# Minibinder mutations against a bacterial polymerase nucleotidyl transferase domain-containing protein

Target sequence: MKPSEALRAHRAEIREIVASHHATNVRVFGSSARDEDDEDSDLDLLVDPTPETTFIDLAQIQLQLEALLGVPVDVLTPKALPEKFRARVVADSVPV

Starting binder: SLREKQRDVVRRMRAYVEMGEAASDAEIRRVLEEAIDLAARKTGDPERAEEIRRKGRFLLRNRDLRRRFLRINYGFMKEELQ

Backbone model:
């Protein structure tokens, strides 16, 4: 199953998991955001941290989403993106 | 001191992530254990500290995830631990 297909099947659950771990504003970027992914693609997600978010919250989001979706998931904050590309990637990202 | 421990953890993470220094699975697990302990100690709220430690155990148990997580999240971890 392609990551973009798994995402579309579980939008509400993805939003709930992200919120349950103190993060907000989940959106997809990369090939799945453009519907250009294949079955070997990772699902690339951006989240915005809150003041309560720790890196362990991000780890739990990643673990729980991989279990839910059955595909590899990377969960990043905007600061994890290379500075050169950050604004463009954020601007092109698509809300989950 | 706690500040010395924070600097040491960040230095080791930088070596593994930015400098490409080879690290065993045990070394990766250990630096993550120390990062989790530091995050839990910094919260000041015992309930939140317990939550951080509990969630950390799930990450530490997942051998396939530990290296990838550290690589992806080093920047966030560095800021939160300082």
């Amino acid at each position: 199953m392609k990551p973009s297909e798994a995402l579309r099947a579980h939008r509400a659950e993805i939003r709930e998991i992200v919120a349950s771990h103190h993060a907000t504003n989940v959106r997809v970027f990369g090939s799945s955001a453009r519907d250009e992914d294949d079955e070997d693609s990772d699902l690339d997600l951006l989240v915005d941290p809150t003041p309560e978010t720790t890196f362990i919250d991000l780890a739990q989001i990643q673990l729980q989403l991989e279990a839910l979706l059955g595909v590899p998931v990377d969960v990043l904050t905007p600061k994890a993106l290379p500075e050169k590309f950050r604004a463009r990637v954020v601007a092109d990202s698509v809300p989950v | 001191s706690l500040r010395e421990k924070q600097r040491d953890v960040v230095r080791r993470m930088r070596a593994y992530v930015e400098m490409g220094e080879a690290a065993s699975d045990a070394e990766i697990r250990r630096v993550l254990e120390e990062a989790i302990d530091l995050a839990a100690r910094k919260t000041g709220d015992p309930e939140r500290a317990e939550e951080i430690r509990r969630k950390g155990r799930f990450l530490l148990r997942n051998r396939d995830l530990r290296r990838r997580f550290l690589r992806i999240n080093y920047g966030f971890m560095k800021e939160e631990l300082q």

All structures and binding changes here were predicted computationally, and none was measured in the lab.

## Variant 1: I52W

I52W, in binder helix 3, gave a large predicted loss. The isoleucine had rested against target T54 and I56. Tryptophan may have been too bulky for that space, but the complex could not be modelled reliably enough to tell.

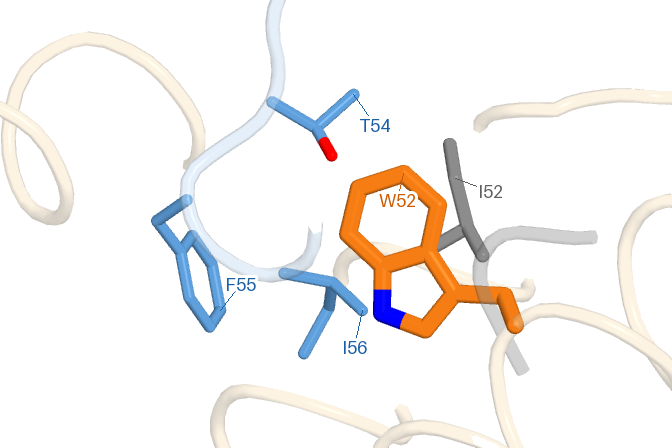
I52W near target T54, F55 and I56, with the old side chain gray, the new one orange and target residues blue. Only one of the repeated predictions is pictured each time, with dashes for its possible hydrogen bonds; only those that persist from model to model count as bonds in the text.

## Variant 2: L59R

A large loss was predicted for L59R, also in helix 3. Leucine had made a nonpolar contact with target A59, a plausible mismatch for a long, charged arginine. No dependable binding pose emerged to check that idea.

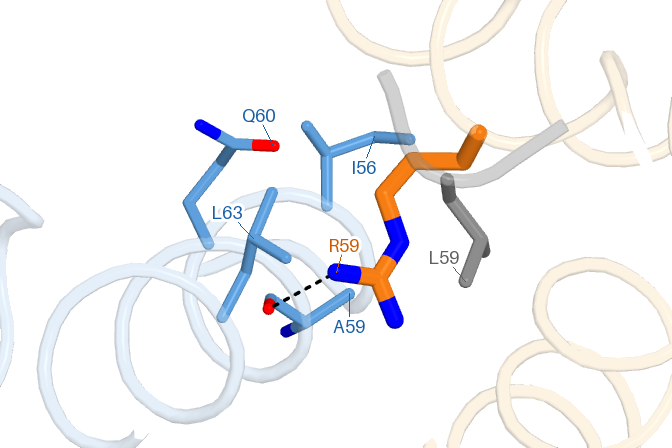
L59R beside target I56, A59, Q60 and L63.

## Variant 3: R48D+L59F

The helix 3 pair R48D+L59F brought a large predicted loss. R48 had touched target H22, hydrogen-bonded to the E52 backbone and formed a salt bridge with D57, which aspartate might instead repel. Phenylalanine added bulk beside target A59. The resulting pose was uncertain, and neither mutation could be blamed alone.

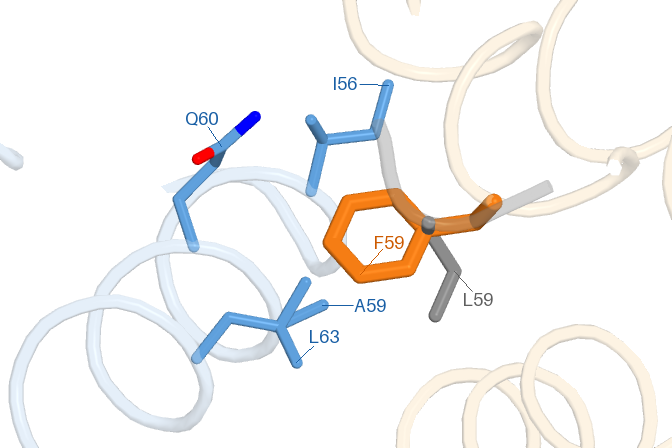
L59F beside target I56, A59, Q60 and L63.

## Variant 4: E51S+F76Y

Combining E51S in helix 3 with F76Y in helix 4 produced a steep predicted loss. Serine gave up E51's hydrogen bond to target H22. Tyrosine kept most of F76's contacts, including target P49, F55 and L58, and hydrogen-bonded to the T53 backbone. Binder K55 also lost its polar links to target H21 and D57. Either mutation could have been responsible.

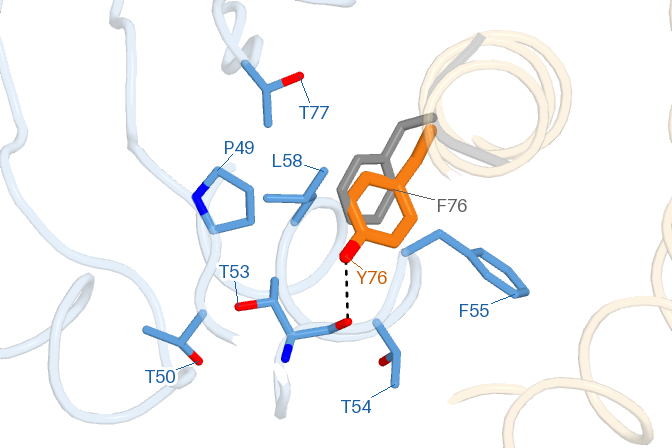
F76Y among target P49, T53, F55, L58 and T77.

## Variant 5: F58W+F76S

F58W+F76S, in helices 3 and 4, came out as a predicted loss. Tryptophan lay against target Q60, as F58 had. F76 had nestled among target P49, T53, T54, F55, L58 and T77, whereas serine only grazed F55 and L58. Emptying that pocket seemed the likelier cause, though it was not tested separately.

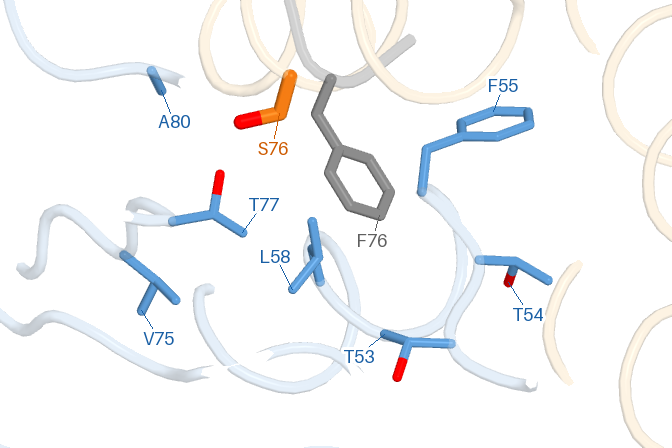
F76S among target T53, T54, F55, L58 and T77.

## Variant 6: N73A

N73A, in helix 4, gave a large predicted gain and joined the parent sequence. Asparagine had only brushed target L58, Q62 and V75, while alanine sat against target F55. A methyl group probably suited this greasy patch better than an amide needing hydrogen-bond partners.

Contacts shifted elsewhere too. Binder A39 reached target T54, binder I72 met target A59, and binder R48 replaced E51 in hydrogen-bonding to target H22. Binder K55 lost its hydrogen bond to target H21.

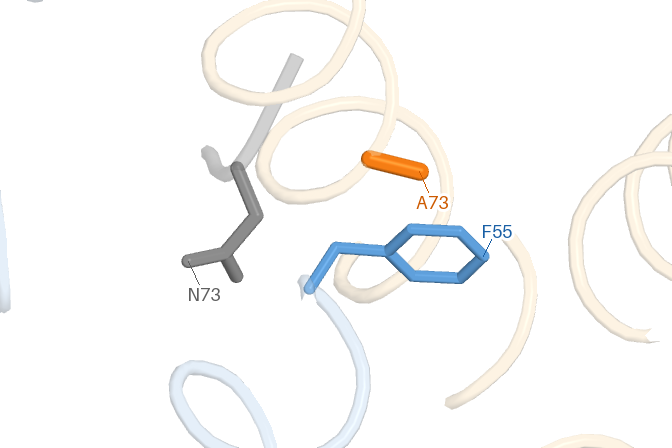
N73A beside target F55, with the old binder superimposed on the new pose.

## Variant 7: K55I

Predicted binding was about unchanged by K55I in helix 3. In the new parent sequence, lysine only skimmed target H21, I56 and Q60. Isoleucine made fuller contact with the latter two, but binder I52 lost target T54, possibly offsetting any benefit. K55 stayed.

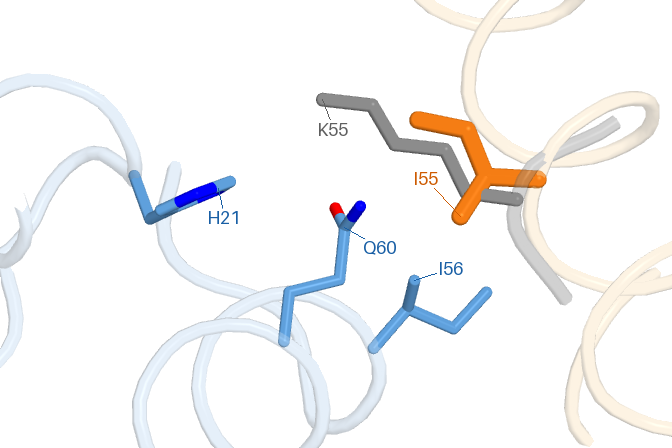
K55I near target H21, I56 and Q60.

## Variant 8: L59Y

L59Y was predicted to be neutral and was not kept. Leucine now leaned on target I56. Tyrosine instead lay along target A59, Q60 and L63, hydrogen-bonding to the A59 and Q60 backbones and the Q60 side chain. Those bonds may only have repaid the cost of displacing water.

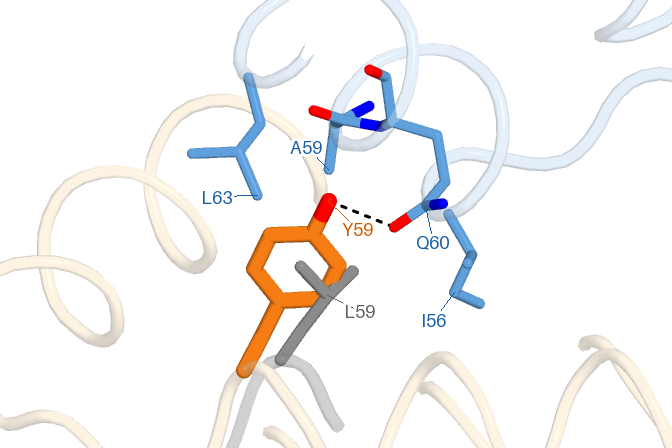
L59Y beside target I56, A59, Q60 and L63.

## Variant 9: K55N

K55N made no appreciable predicted difference, so lysine remained. The shorter, neutral asparagine settled against target Q60 in place of lysine's glancing contacts. Together with K55I, this suggested that the parent sequence had little need for a charge here.

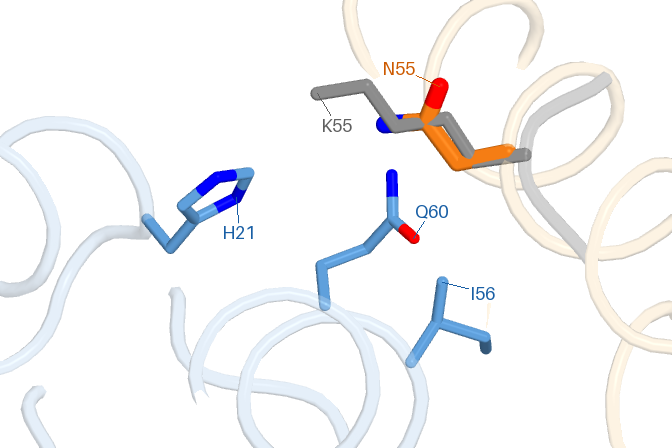
K55N near target H21, I56 and Q60.

## Variant 10: F69W+A73I

A large predicted loss followed F69W+A73I in helix 4. F69 had contacted target F55, I56 and A59, but tryptophan retained only A59. Isoleucine still touched target F55, while binder R48 lost its hold on target H22. Enlarging two residues a helical turn apart may have crowded the interface, though their separate effects were unknown.

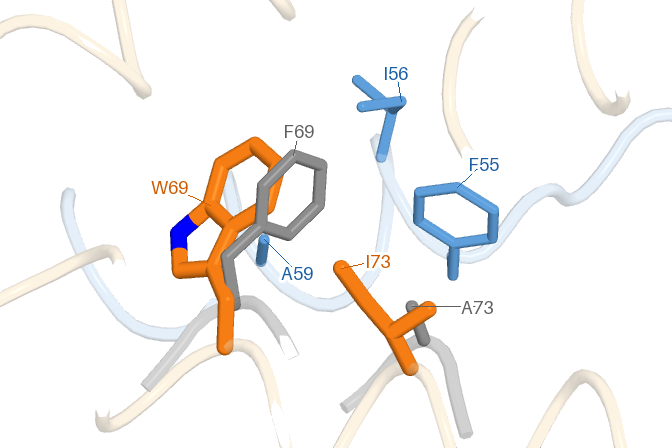
F69W+A73I facing target F55, I56 and A59.

## Variant 11: A15V+F69L

A15V+F69L yielded a predicted gain, and both mutations entered the parent sequence. Position 15, in helix 1, had no stable target contact before or after. Leucine at 69 kept target F55 but let go of I56 and A59, while binder K55 picked up target I56. The contacts did not clearly explain the gain, which might have reflected an easier fit at 69 or better packing within the binder.

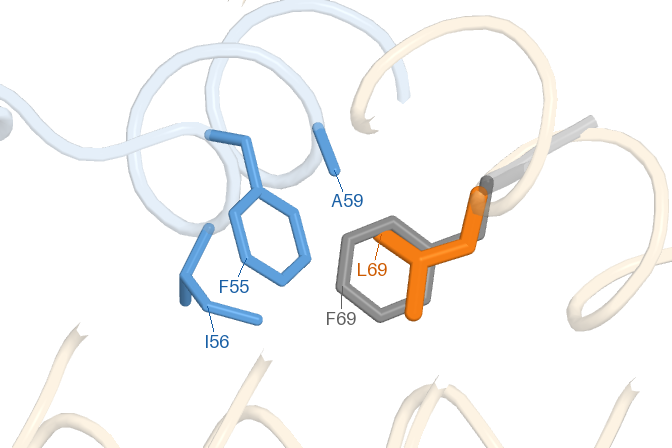
F69L facing target F55, I56 and A59.

## Variant 12: R68Y

For R68Y, in helix 4, the prediction was a loss. Arginine had formed a salt bridge with target E66. Tyrosine spread over target A59, Q62 and L63 and hydrogen-bonded to Q62, while binder I72 traded target L58 for F55. The added contacts apparently did not compensate for the missing charge pair.

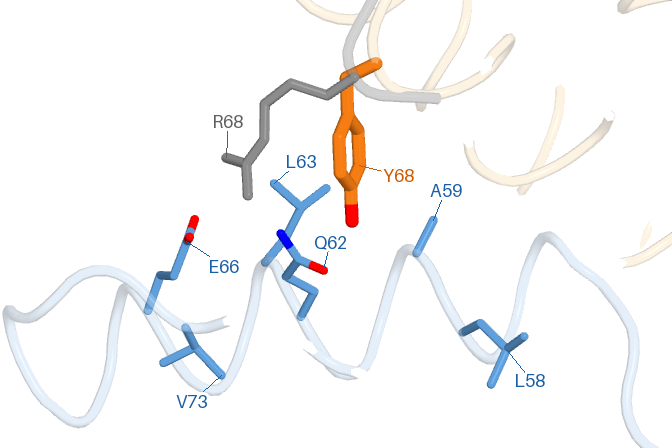
R68Y near target A59, Q62, L63 and E66.

## Variant 13: L59Y

On the updated parent sequence, L59Y left predicted binding level and was again dropped. Tyrosine exchanged leucine's contact with target I56 for packing and hydrogen bonds at A59 and Q60. Target L63 gained binder F58 as a neighbour but lost binder L65, consistent with a roughly even trade.

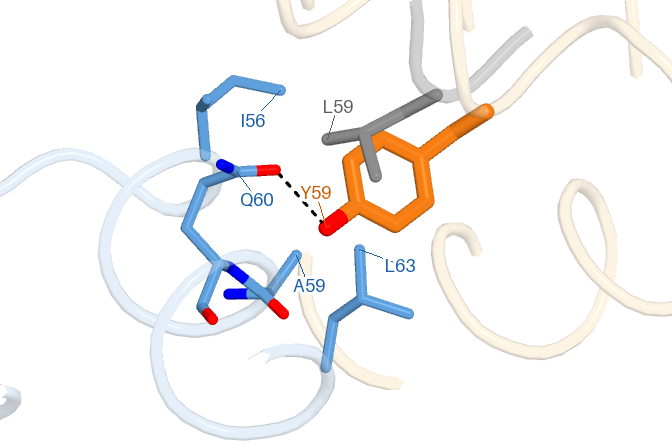
L59Y beside target I56, A59, Q60 and L63.

## Variant 14: R7A+R30E

R7A+R30E, in helices 1 and 2, had essentially no predicted effect and was not carried forward. Neither position engaged the target consistently with either side chain, which probably explained why the shift in charge mattered so little.

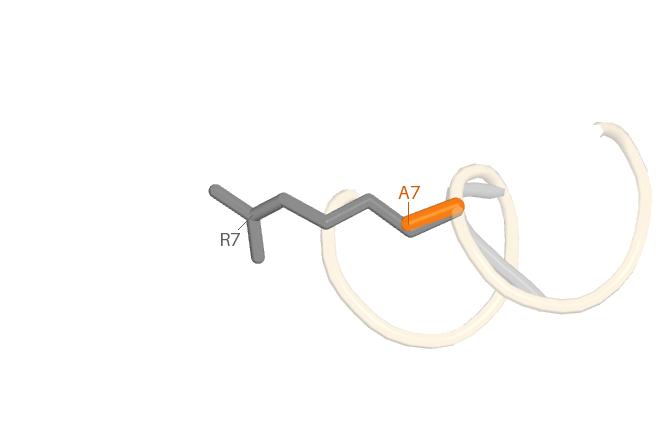
R7A, with no target residue close enough to draw.

## Variant 15: K55Q+I72V

Neither gain nor loss was predicted for K55Q+I72V, in helices 3 and 4, and the parent sequence stood. Glutamine kept target I56 but lost Q60. Valine preserved isoleucine's contacts with target L58 and A59 and added F55, so a smaller hydrophobic residue seemed adequate in this pairing.

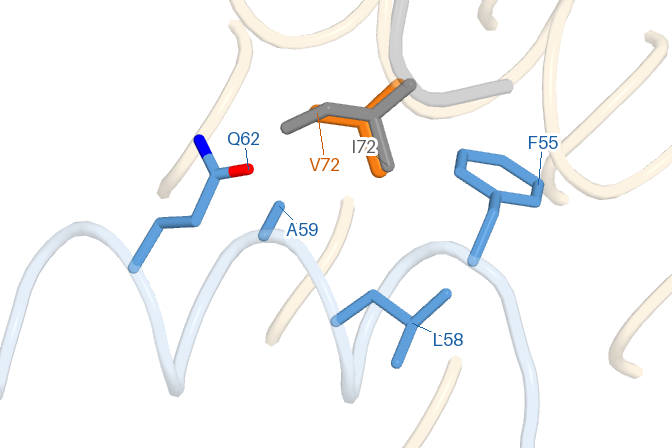
I72V near target F55, L58, A59 and Q62.

## Variant 16: I72F

With I72F, predicted binding held steady, and isoleucine was retained. The ring kept target L58 and A59 and reached Q62, but binder K55 and L59 both lost target I56. The site appeared to accept extra bulk without rewarding it.

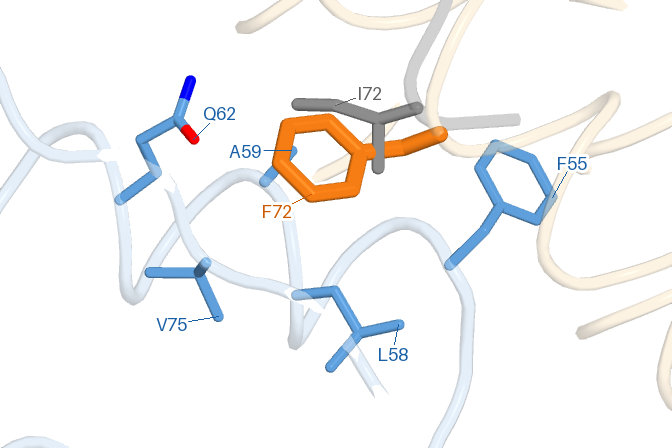
I72F near target F55, L58, A59, Q62 and V75.

## Variant 17: L59Y+G75L

L59Y+G75L delivered a predicted gain, and both mutations were kept. Tyrosine again swapped target I56 for packing and hydrogen bonds at A59 and Q60. In helix 4, glycine had made no lasting contact, whereas leucine reached target A80. Binder R71 also formed a salt bridge with target D74.

Because L59Y alone had been neutral on this parent sequence, G75L probably made the difference, by itself or in concert with tyrosine. Leucine offered more nonpolar surface and may also have steadied the helix.

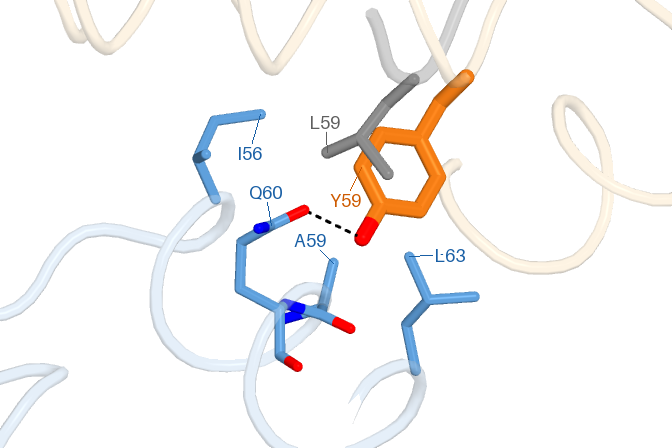
L59Y beside target I56, A59, Q60 and L63.

## A15V+L59Y+F69L+N73A+G75L

The best design overall carried these mutations and showed a large predicted gain over the starting binder, with a confidently modelled interface.

Final sequence: SLREKQRDVVRRMRVYVEMGEAASDAEIRRVLEEAIDLAARKTGDPERAEEIRRKGRFYLRNRDLRRRLLRIAYLFMKEELQ

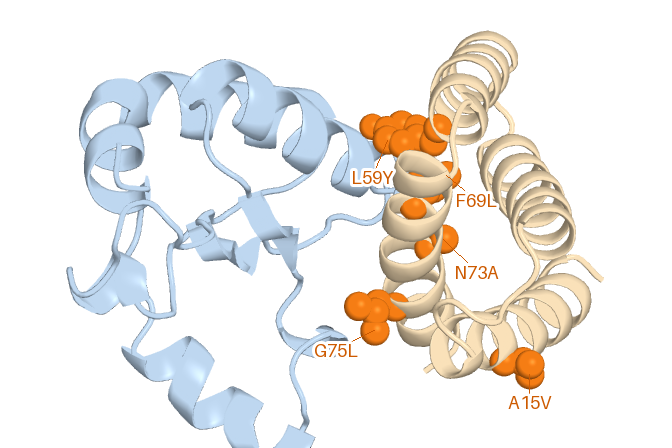
The final complex, with the target pale blue, the binder pale orange and the mutated side chains as orange spheres.

## What the predictions favored

The predictions favored a hydrophobic cradle around target F55, built from binder A35, I36, A39, L69, I72, A73, F76 and M77. Alanine at 73 was the clearest single improvement, and phenylalanine at 76 filled the pocket lined by target P49, L58 and T77. Leucines at 69 and 75 each featured in a predicted gain, alongside V15 and Y59 respectively.

Around that core, the models favored arginines facing target acids: binder R48 with D57, R68 with E66 and R71 with D74. Binder position 55 tolerated polar or nonpolar residues, 72 accepted hydrophobic residues of different sizes, and 59 took leucine or tyrosine.

The predictions argued against tryptophan at 52, arginine at 59 and tyrosine at 68. Paired mutations gave less certain warnings against reversing the charge at 48, replacing F76, or enlarging 69 and 73 together.